# Substitutions in a minibinder against a Parcubacteria HIT domain-containing protein

The binder covers a mixed surface on its target, a HIT domain-containing protein from the Parcubacteria group. This surface runs from a helix bearing arginines and nonpolar side chains, across an aromatic patch, to loops and histidine-bearing strands. The 63-residue minibinder meets it mainly through its second and third helices.

Target sequence: MKNAKMRKDNARTPEQLARMRHLGKSIGCFFCNSNYLKVGASSAIRDGRHWYVKRNDYPYQGSVHHYLIASKKHIAKITNVSAPAWKELLETVRWIERKFKIRGESIFVRSGDMRYTGATLDHLHFHFLVGGLKKKTGTLEDNILVTLGHKSNQRPRS

Starting binder sequence: SEEIFKTEVYKYLLEEYMAEMAENAGRELTEEEQARTEENFKEIYKGIYEQNRDLIEKFEAEQ

All structures here are computed, and every effect on binding is predicted rather than measured. Each variant is built on the running best, initially the starting design.

## 1. Y12->F + N52->I

Binder Y12, in helix 2, rests against target R12 and M20, and N52, in helix 3, against target I27. Set against the running best, the variant's predicted binding is inferior.

Both new side chains keep those partners, but binder E20 loses its hydrogen bond to target H125, and packing around target F30 is rearranged. Removing the polar groups appears to bring no compensating gain.

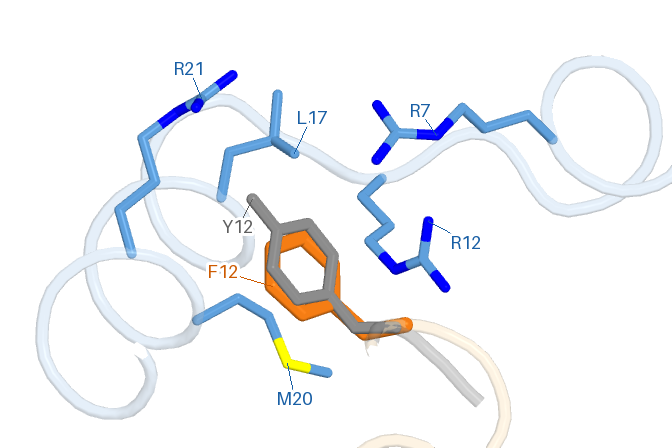
Y12->F beside target R7, R12, L17, M20 and R21, with the old side chain gray, the new one orange and target residues blue. These views use one predicted model apiece and draw its polar contacts as dashes; the text follows the consensus of the predictions, so the two can differ.

## 2. Y12->W + A25->Y

In helix 2, binder Y12 touches target R12 and M20, and A25 touches target Y58. With these substitutions included, the binder is expected to underperform the running best.

The tryptophan keeps target M20 and reaches R21 and G24 but leaves R12, while the new tyrosine stays on target Y58. Binder E20 loses its packing against target F30 and F31, suggesting that the added bulk shifts the helix.

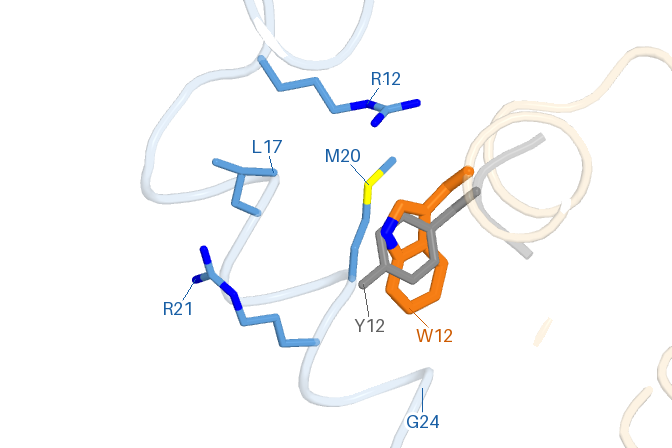
Y12->W with target R12, L17, M20, R21 and G24.

## 3. E33->K + R36->M

In helix 3, binder E33 lies against target Y58 and makes a backbone hydrogen bond to it, while R36 only grazes it. The variant's predicted affinity comes out behind that of the running best.

Both replacements contact target Y58, but the hydrogen bond disappears, as does packing of binder E20 against target F30 and F31. The methionine contact may be too little to offset these losses.

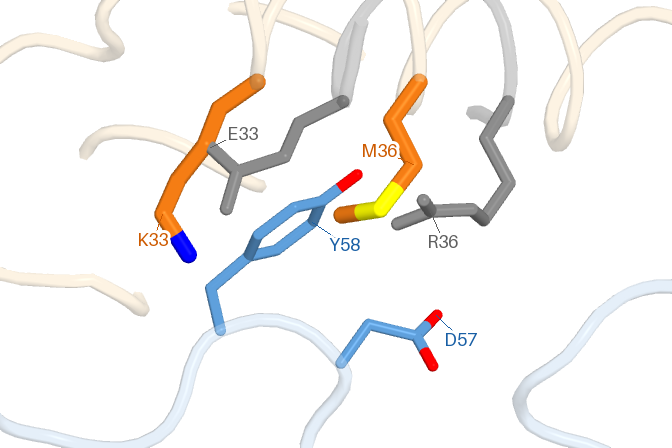
E33->K + R36->M with target D57 and Y58.

## 4. E43->K + G47->A

Binder E43, in helix 3, touches target V39 and makes a backbone hydrogen bond to target N35. Binder G47 scarcely reaches target N33 and N35. Carrying both substitutions, the design is predicted to bind more strongly than the running best, and it takes that place.

The lysine retains only the contact with target V39, and the alanine now rests on target N35. Its methyl group plausibly fills a small gap and steadies the helix, although the two substitutions cannot be credited separately.

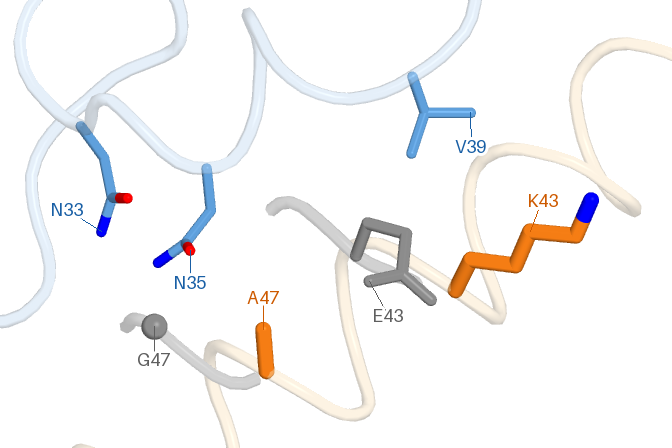
E43->K + G47->A with target N33, N35 and V39.

## 5. E20->T + E23->N + L55->E

In helix 2, binder E20 contacts target F30, F31 and L121, E23 forms a salt bridge with target R110, and both hydrogen-bond to target T120. Binder L55, in helix 3, touches target L23. Modeled binding proves superior to that of the running best, and all three substitutions are carried forward.

The threonine sits against target F30 and L121 and bonds to T120 through both backbone and side chain. The asparagine hydrogen-bonds to target R110 and the G118 backbone, and the new glutamate adds a bond to target S26. Binder N24 also reaches target H127, so shorter side chains may let helix 2 seat more closely.

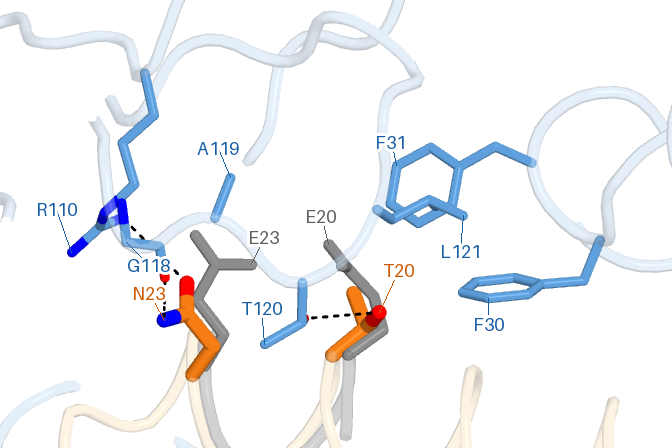
E20->T + E23->N with target F30, F31, R110 and G118 through L121.

## 6. E8->P + A35->K + Q51->E

Binder E8, in helix 2, brushes target R12 and M20. In helix 3, A35 has no lasting contact and Q51 hydrogen-bonds to target N33. As long as this set is included, the binder is predicted to underperform the running best.

The bond to target N33 survives, and the proline and lysine remain peripheral. Binder A25 loses contact with target Y58, but the contacts offer no clear explanation.

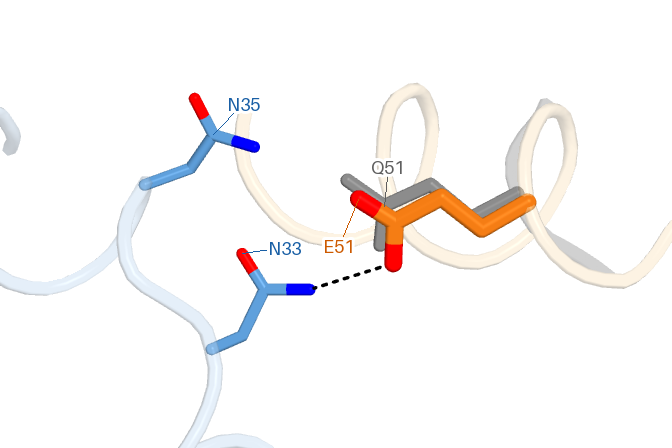
Q51->E with target N33 and N35.

## 7. L13->W + L29->P + E55->P

Binder L13, in helix 2, lightly touches target I27, and loop residue L29 lies on target Y58. Binder E55 contacts target L23 and bonds to S26. The variant's computed affinity comes out far behind that of the running best.

No reliable bound arrangement emerges, so new contacts cannot be assigned. Proline may disrupt helix 3 or distort the loop, and tryptophan may crowd the interface.

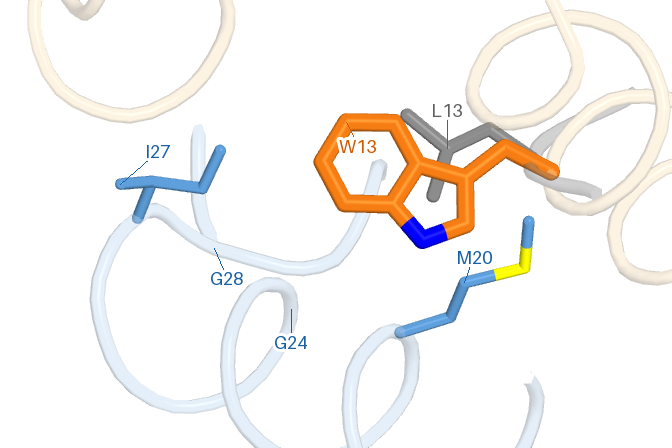
L13->W with target M20, G24, I27 and G28.

## 8. E16->L + T20->E + T37->S

Binder E16 touches target L121, while T20 contacts target F30 and L121 and bonds to T120. In helix 3, T37 hydrogen-bonds to target Y58. Carrying these substitutions, the design is predicted to be a much weaker binder than the running best.

The serine preserves its bond, but the leucine finds no steady partner. The restored glutamate adds contacts with target F31 and H125, showing that a longer reach does not ensure a better prediction. Partly burying its charge beside aromatic rings may be costly.

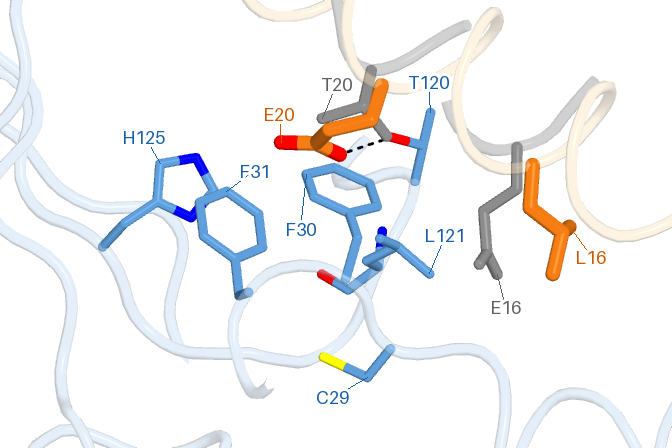
E16->L + T20->E with target F30, F31, T120, L121 and H125.

## 9. N24->D + T37->S

Binder N24, in helix 2, touches target L68, hydrogen-bonds to target H125 and H127, and makes a backbone bond to target N56. Binder T37 bonds to target Y58. Set against the running best, the variant shows superior predicted binding, and both substitutions are kept.

These hydrogen bonds all persist, and the aspartate leaves target L68 to lie against both histidines. A carboxylate may suit them better than an amide, since histidine can donate hydrogen bonds and carry positive charge. The serine's share is unresolved.

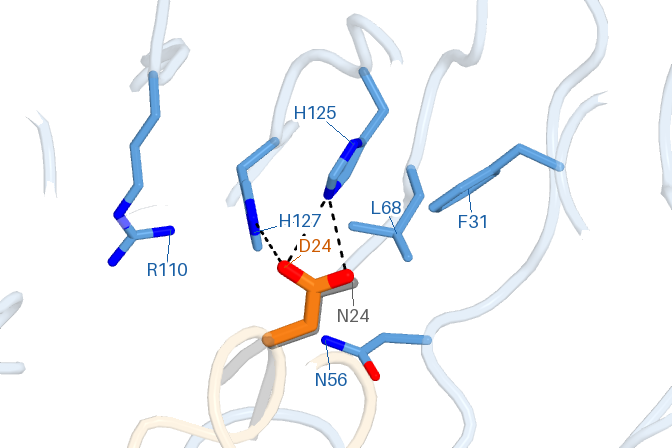
N24->D with target N56, L68, R110, H125 and H127.

## 10. T20->E + D24->N + A47->G

These substitutions restore starting residues. Binder T20 engages target F30, T120 and L121, D24 engages target N56, H125 and H127, and A47 touches target N35. With the reversions included, the binder is expected to fall far short of the running best.

The asparagine loses target H127, the glycine hardly reaches target N35, and the glutamate trades target L121 for F31 and H125. This supports the value of T20, D24 and A47 as a group, without ranking them.

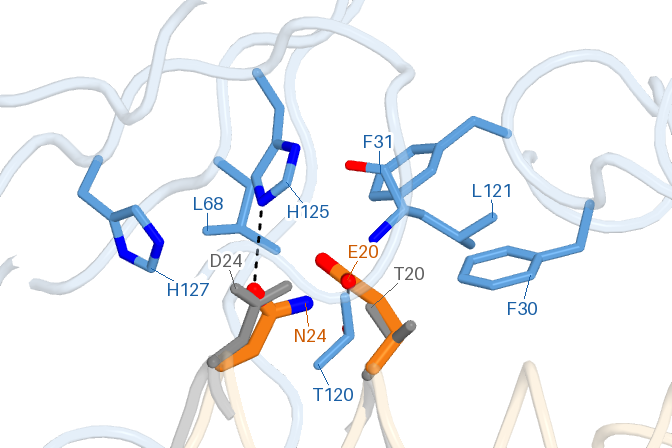
T20->E + D24->N with target F30, F31, T120, H125 and H127.

## 11. F41->G + I48->R

In helix 3, binder F41 grazes target F30 and I48 rests on target N33. The variant's modeled affinity trails that of the running best.

The arginine hydrogen-bonds to the backbone of target I27, G28, C29 and C32, but binder T20 and M21 both lose target F30. Glycine, still marginal to the interface, may remove internal support for helix 2, or the arginine may displace it.

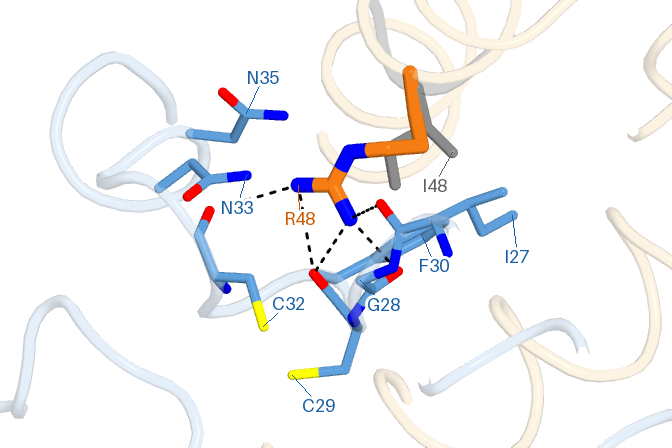
I48->R with target I27, G28, C29, C32 and N33.

## 12. E8->P + D54->E

In the running best, binder E8 forms a salt bridge with target R12, while D54, in helix 3, has no stable partner. Carrying this pair, the design is predicted to bind about as well as the running best, which stays in place.

The proline gives up the salt bridge and only skims target M20, and the new glutamate remains unengaged. This bridge therefore seems dispensable, perhaps because binder E15 also pairs with target R12.

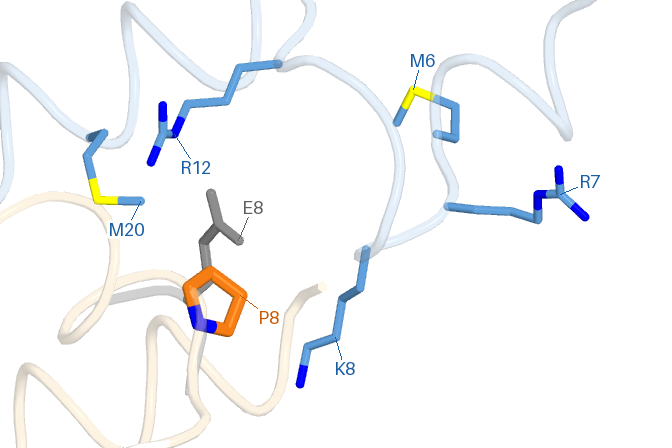
E8->P with target M6, R7, K8, R12 and M20.

## 13. E16->A + D24->F

Binder E16 lies against target L121, and D24 hydrogen-bonds to target H125 and H127. Compared with the running best, the variant's computed binding is markedly inferior.

The phenylalanine contacts target F31, L68 and H125 and keeps the backbone bond to N56, but both histidine bonds vanish. The alanine loses target L121. Nonpolar bulk probably cannot replace polar pairing at the histidines, though either substitution may contribute.

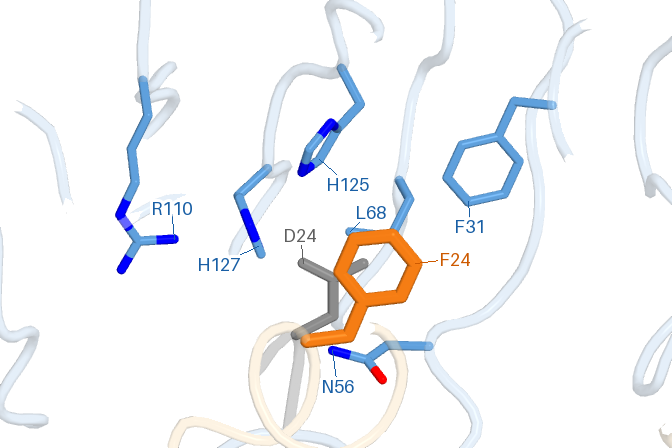
D24->F with target F31, N56, L68, H125 and H127.

## 14. L29->W + A47->T

Binder L29 meets target Y58 from the loop, and A47 meets target N35 from helix 3. As long as both substitutions are present, the binder is predicted to underperform the running best by a wide margin.

The larger side chains keep their partners, but contacts from helix 2 to target F30, T120 and L121 are lost or rearranged. Extra volume at either site may tilt the binder.

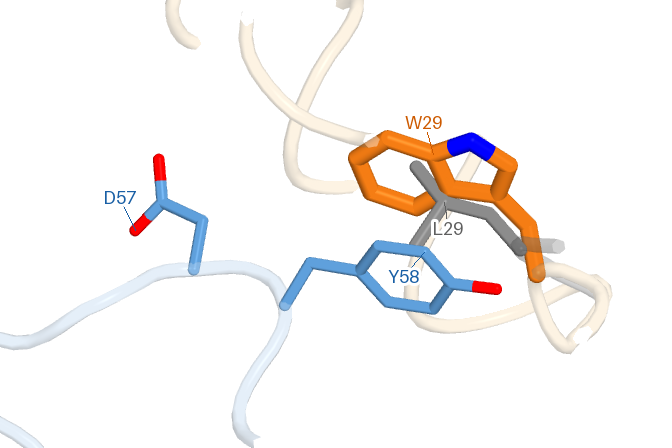
L29->W with target D57 and Y58.

## 15. Y17->N + K43->L + F59->V

Binder Y17, in helix 2, lies on target F30, and K43 now only brushes target V39. Near the end of helix 3, F59 covers target R19, M20 and L23. The variant's predicted affinity comes out far behind that of the running best.

The leucine gains packing against target V39, but the asparagine largely releases target F30 and the valine loses target R19. Removing two aromatic rings likely leaves nonpolar target surface poorly covered.

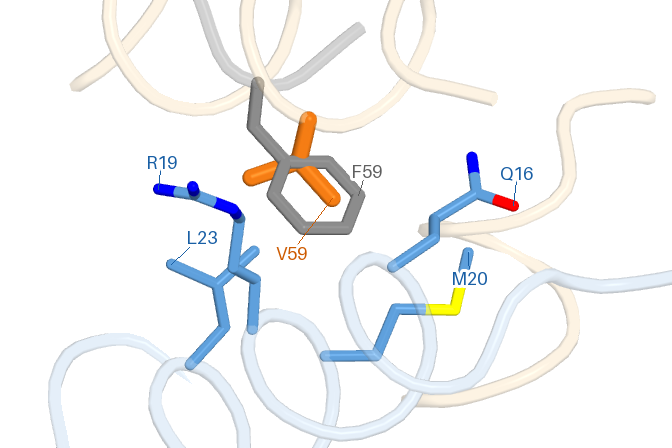
F59->V with target Q16, R19, M20 and L23.

## 16. R27->Y + F59->T

Binder loop residue R27 makes glancing contact with target Y58 and Q61, while F59 spans target R19, M20 and L23. Carrying these substitutions, the design is expected to bind more weakly than the running best.

The tyrosine settles on target Y58, and binder D24 gains a salt bridge with target R110, but the threonine retains only target M20. As with valine, a small side chain seems unable to cover this stretch of the target helix.

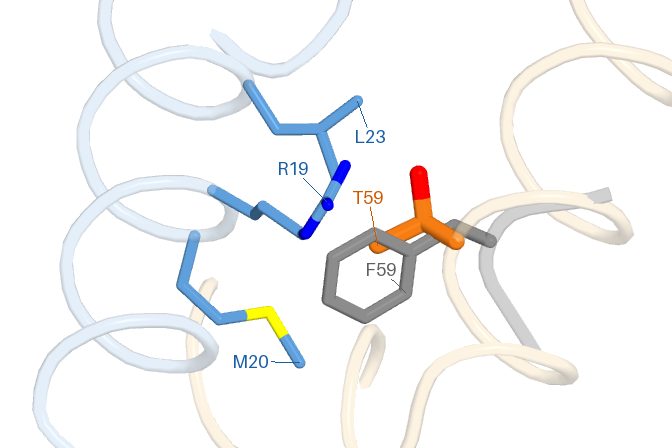
F59->T with target R19, M20 and L23.

## 17. E8->M + L29->G + N52->Y

Binder E8 pairs with target R12, L29 touches target Y58, and N52 touches target I27. Set against the running best, the variant's modeled binding is far inferior.

Its placement on the target is too uncertain to describe contacts. Since losing E8 is tolerated in variant 12, the missing leucine or the bulky tyrosine is the likelier cause.

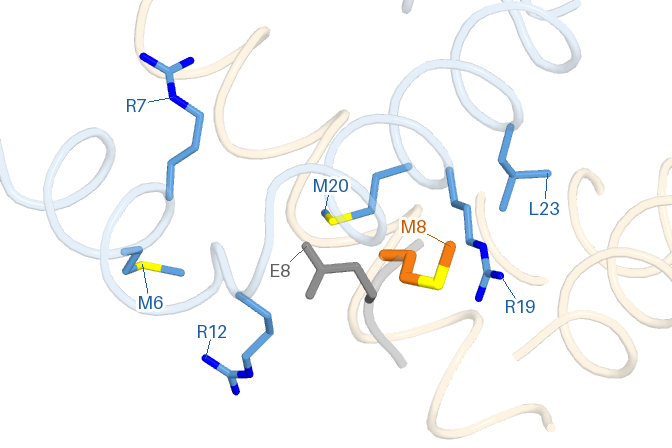
E8->M with target M6, R7, R12, R19, M20 and L23.

## 18. E15->R + T20->S

Binder E15, in helix 2, forms a salt bridge with target R12, and T20 engages target F30, T120 and L121. With this pair included, the binder is predicted to underperform the running best.

The arginine has no steady contact, consistent with repulsion from target R12. The serine keeps target F30 and the backbone bond to T120 but loses L121 and the side-chain bond. Threonine's methyl group may both supply packing and orient the hydroxyl.

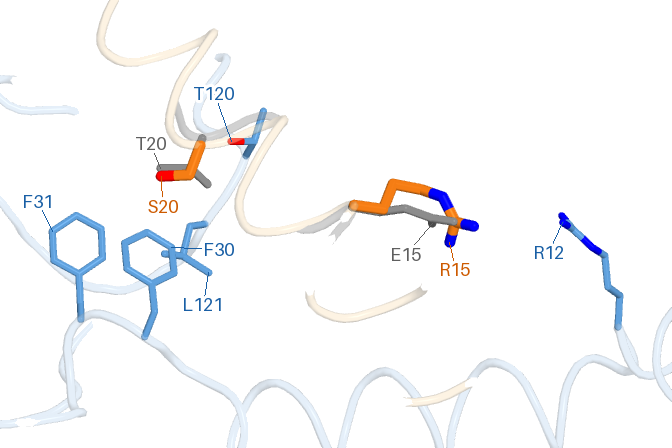
E15->R + T20->S with target R12, F30, F31, T120 and L121.

## The final design and what the target favors

The overall best is variant 9, which is predicted to bind far better than the starting design. It carries E20->T + E23->N + N24->D + T37->S + E43->K + G47->A + L55->E.

Final binder sequence: SEEIFKTEVYKYLLEEYMATMANDAGRELTEEEQARSEENFKKIYKAIYEQNRDEIEKFEAEQ

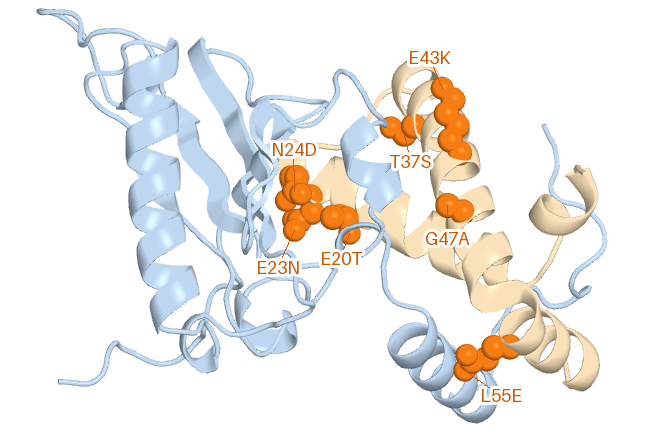
The final complex, with the target pale blue, the binder pale orange and side chains that differ from the start as orange spheres.

Because every variant combines substitutions, preferences at single positions are inferences. In helix 2, the predictions favor compact polar side chains: threonine at binder position 20 against target F30, T120 and L121, asparagine at 23 beside target T120, and aspartate at 24 between target H125 and H127. They also favor keeping glutamate at 15, facing target R12, and at 16, against target L121.

Around this center, the predictions favor well-fitted packing: aromatic rings at binder position 17, on target F30, and 59, across target R19, M20 and L23, with leucine at 29 on target Y58 and alanine at 47 on target N35. Glutamate at 55 can bond to target S26, while positions 8 and 54 appear more tolerant.

The predictions disfavor variants with glutamate at 20, an aromatic ring at 24, a small residue at 59 or a positive charge at 15. They also argue against replacing L29 with proline, tryptophan or glycine, and against putting glycine or proline within helix 3.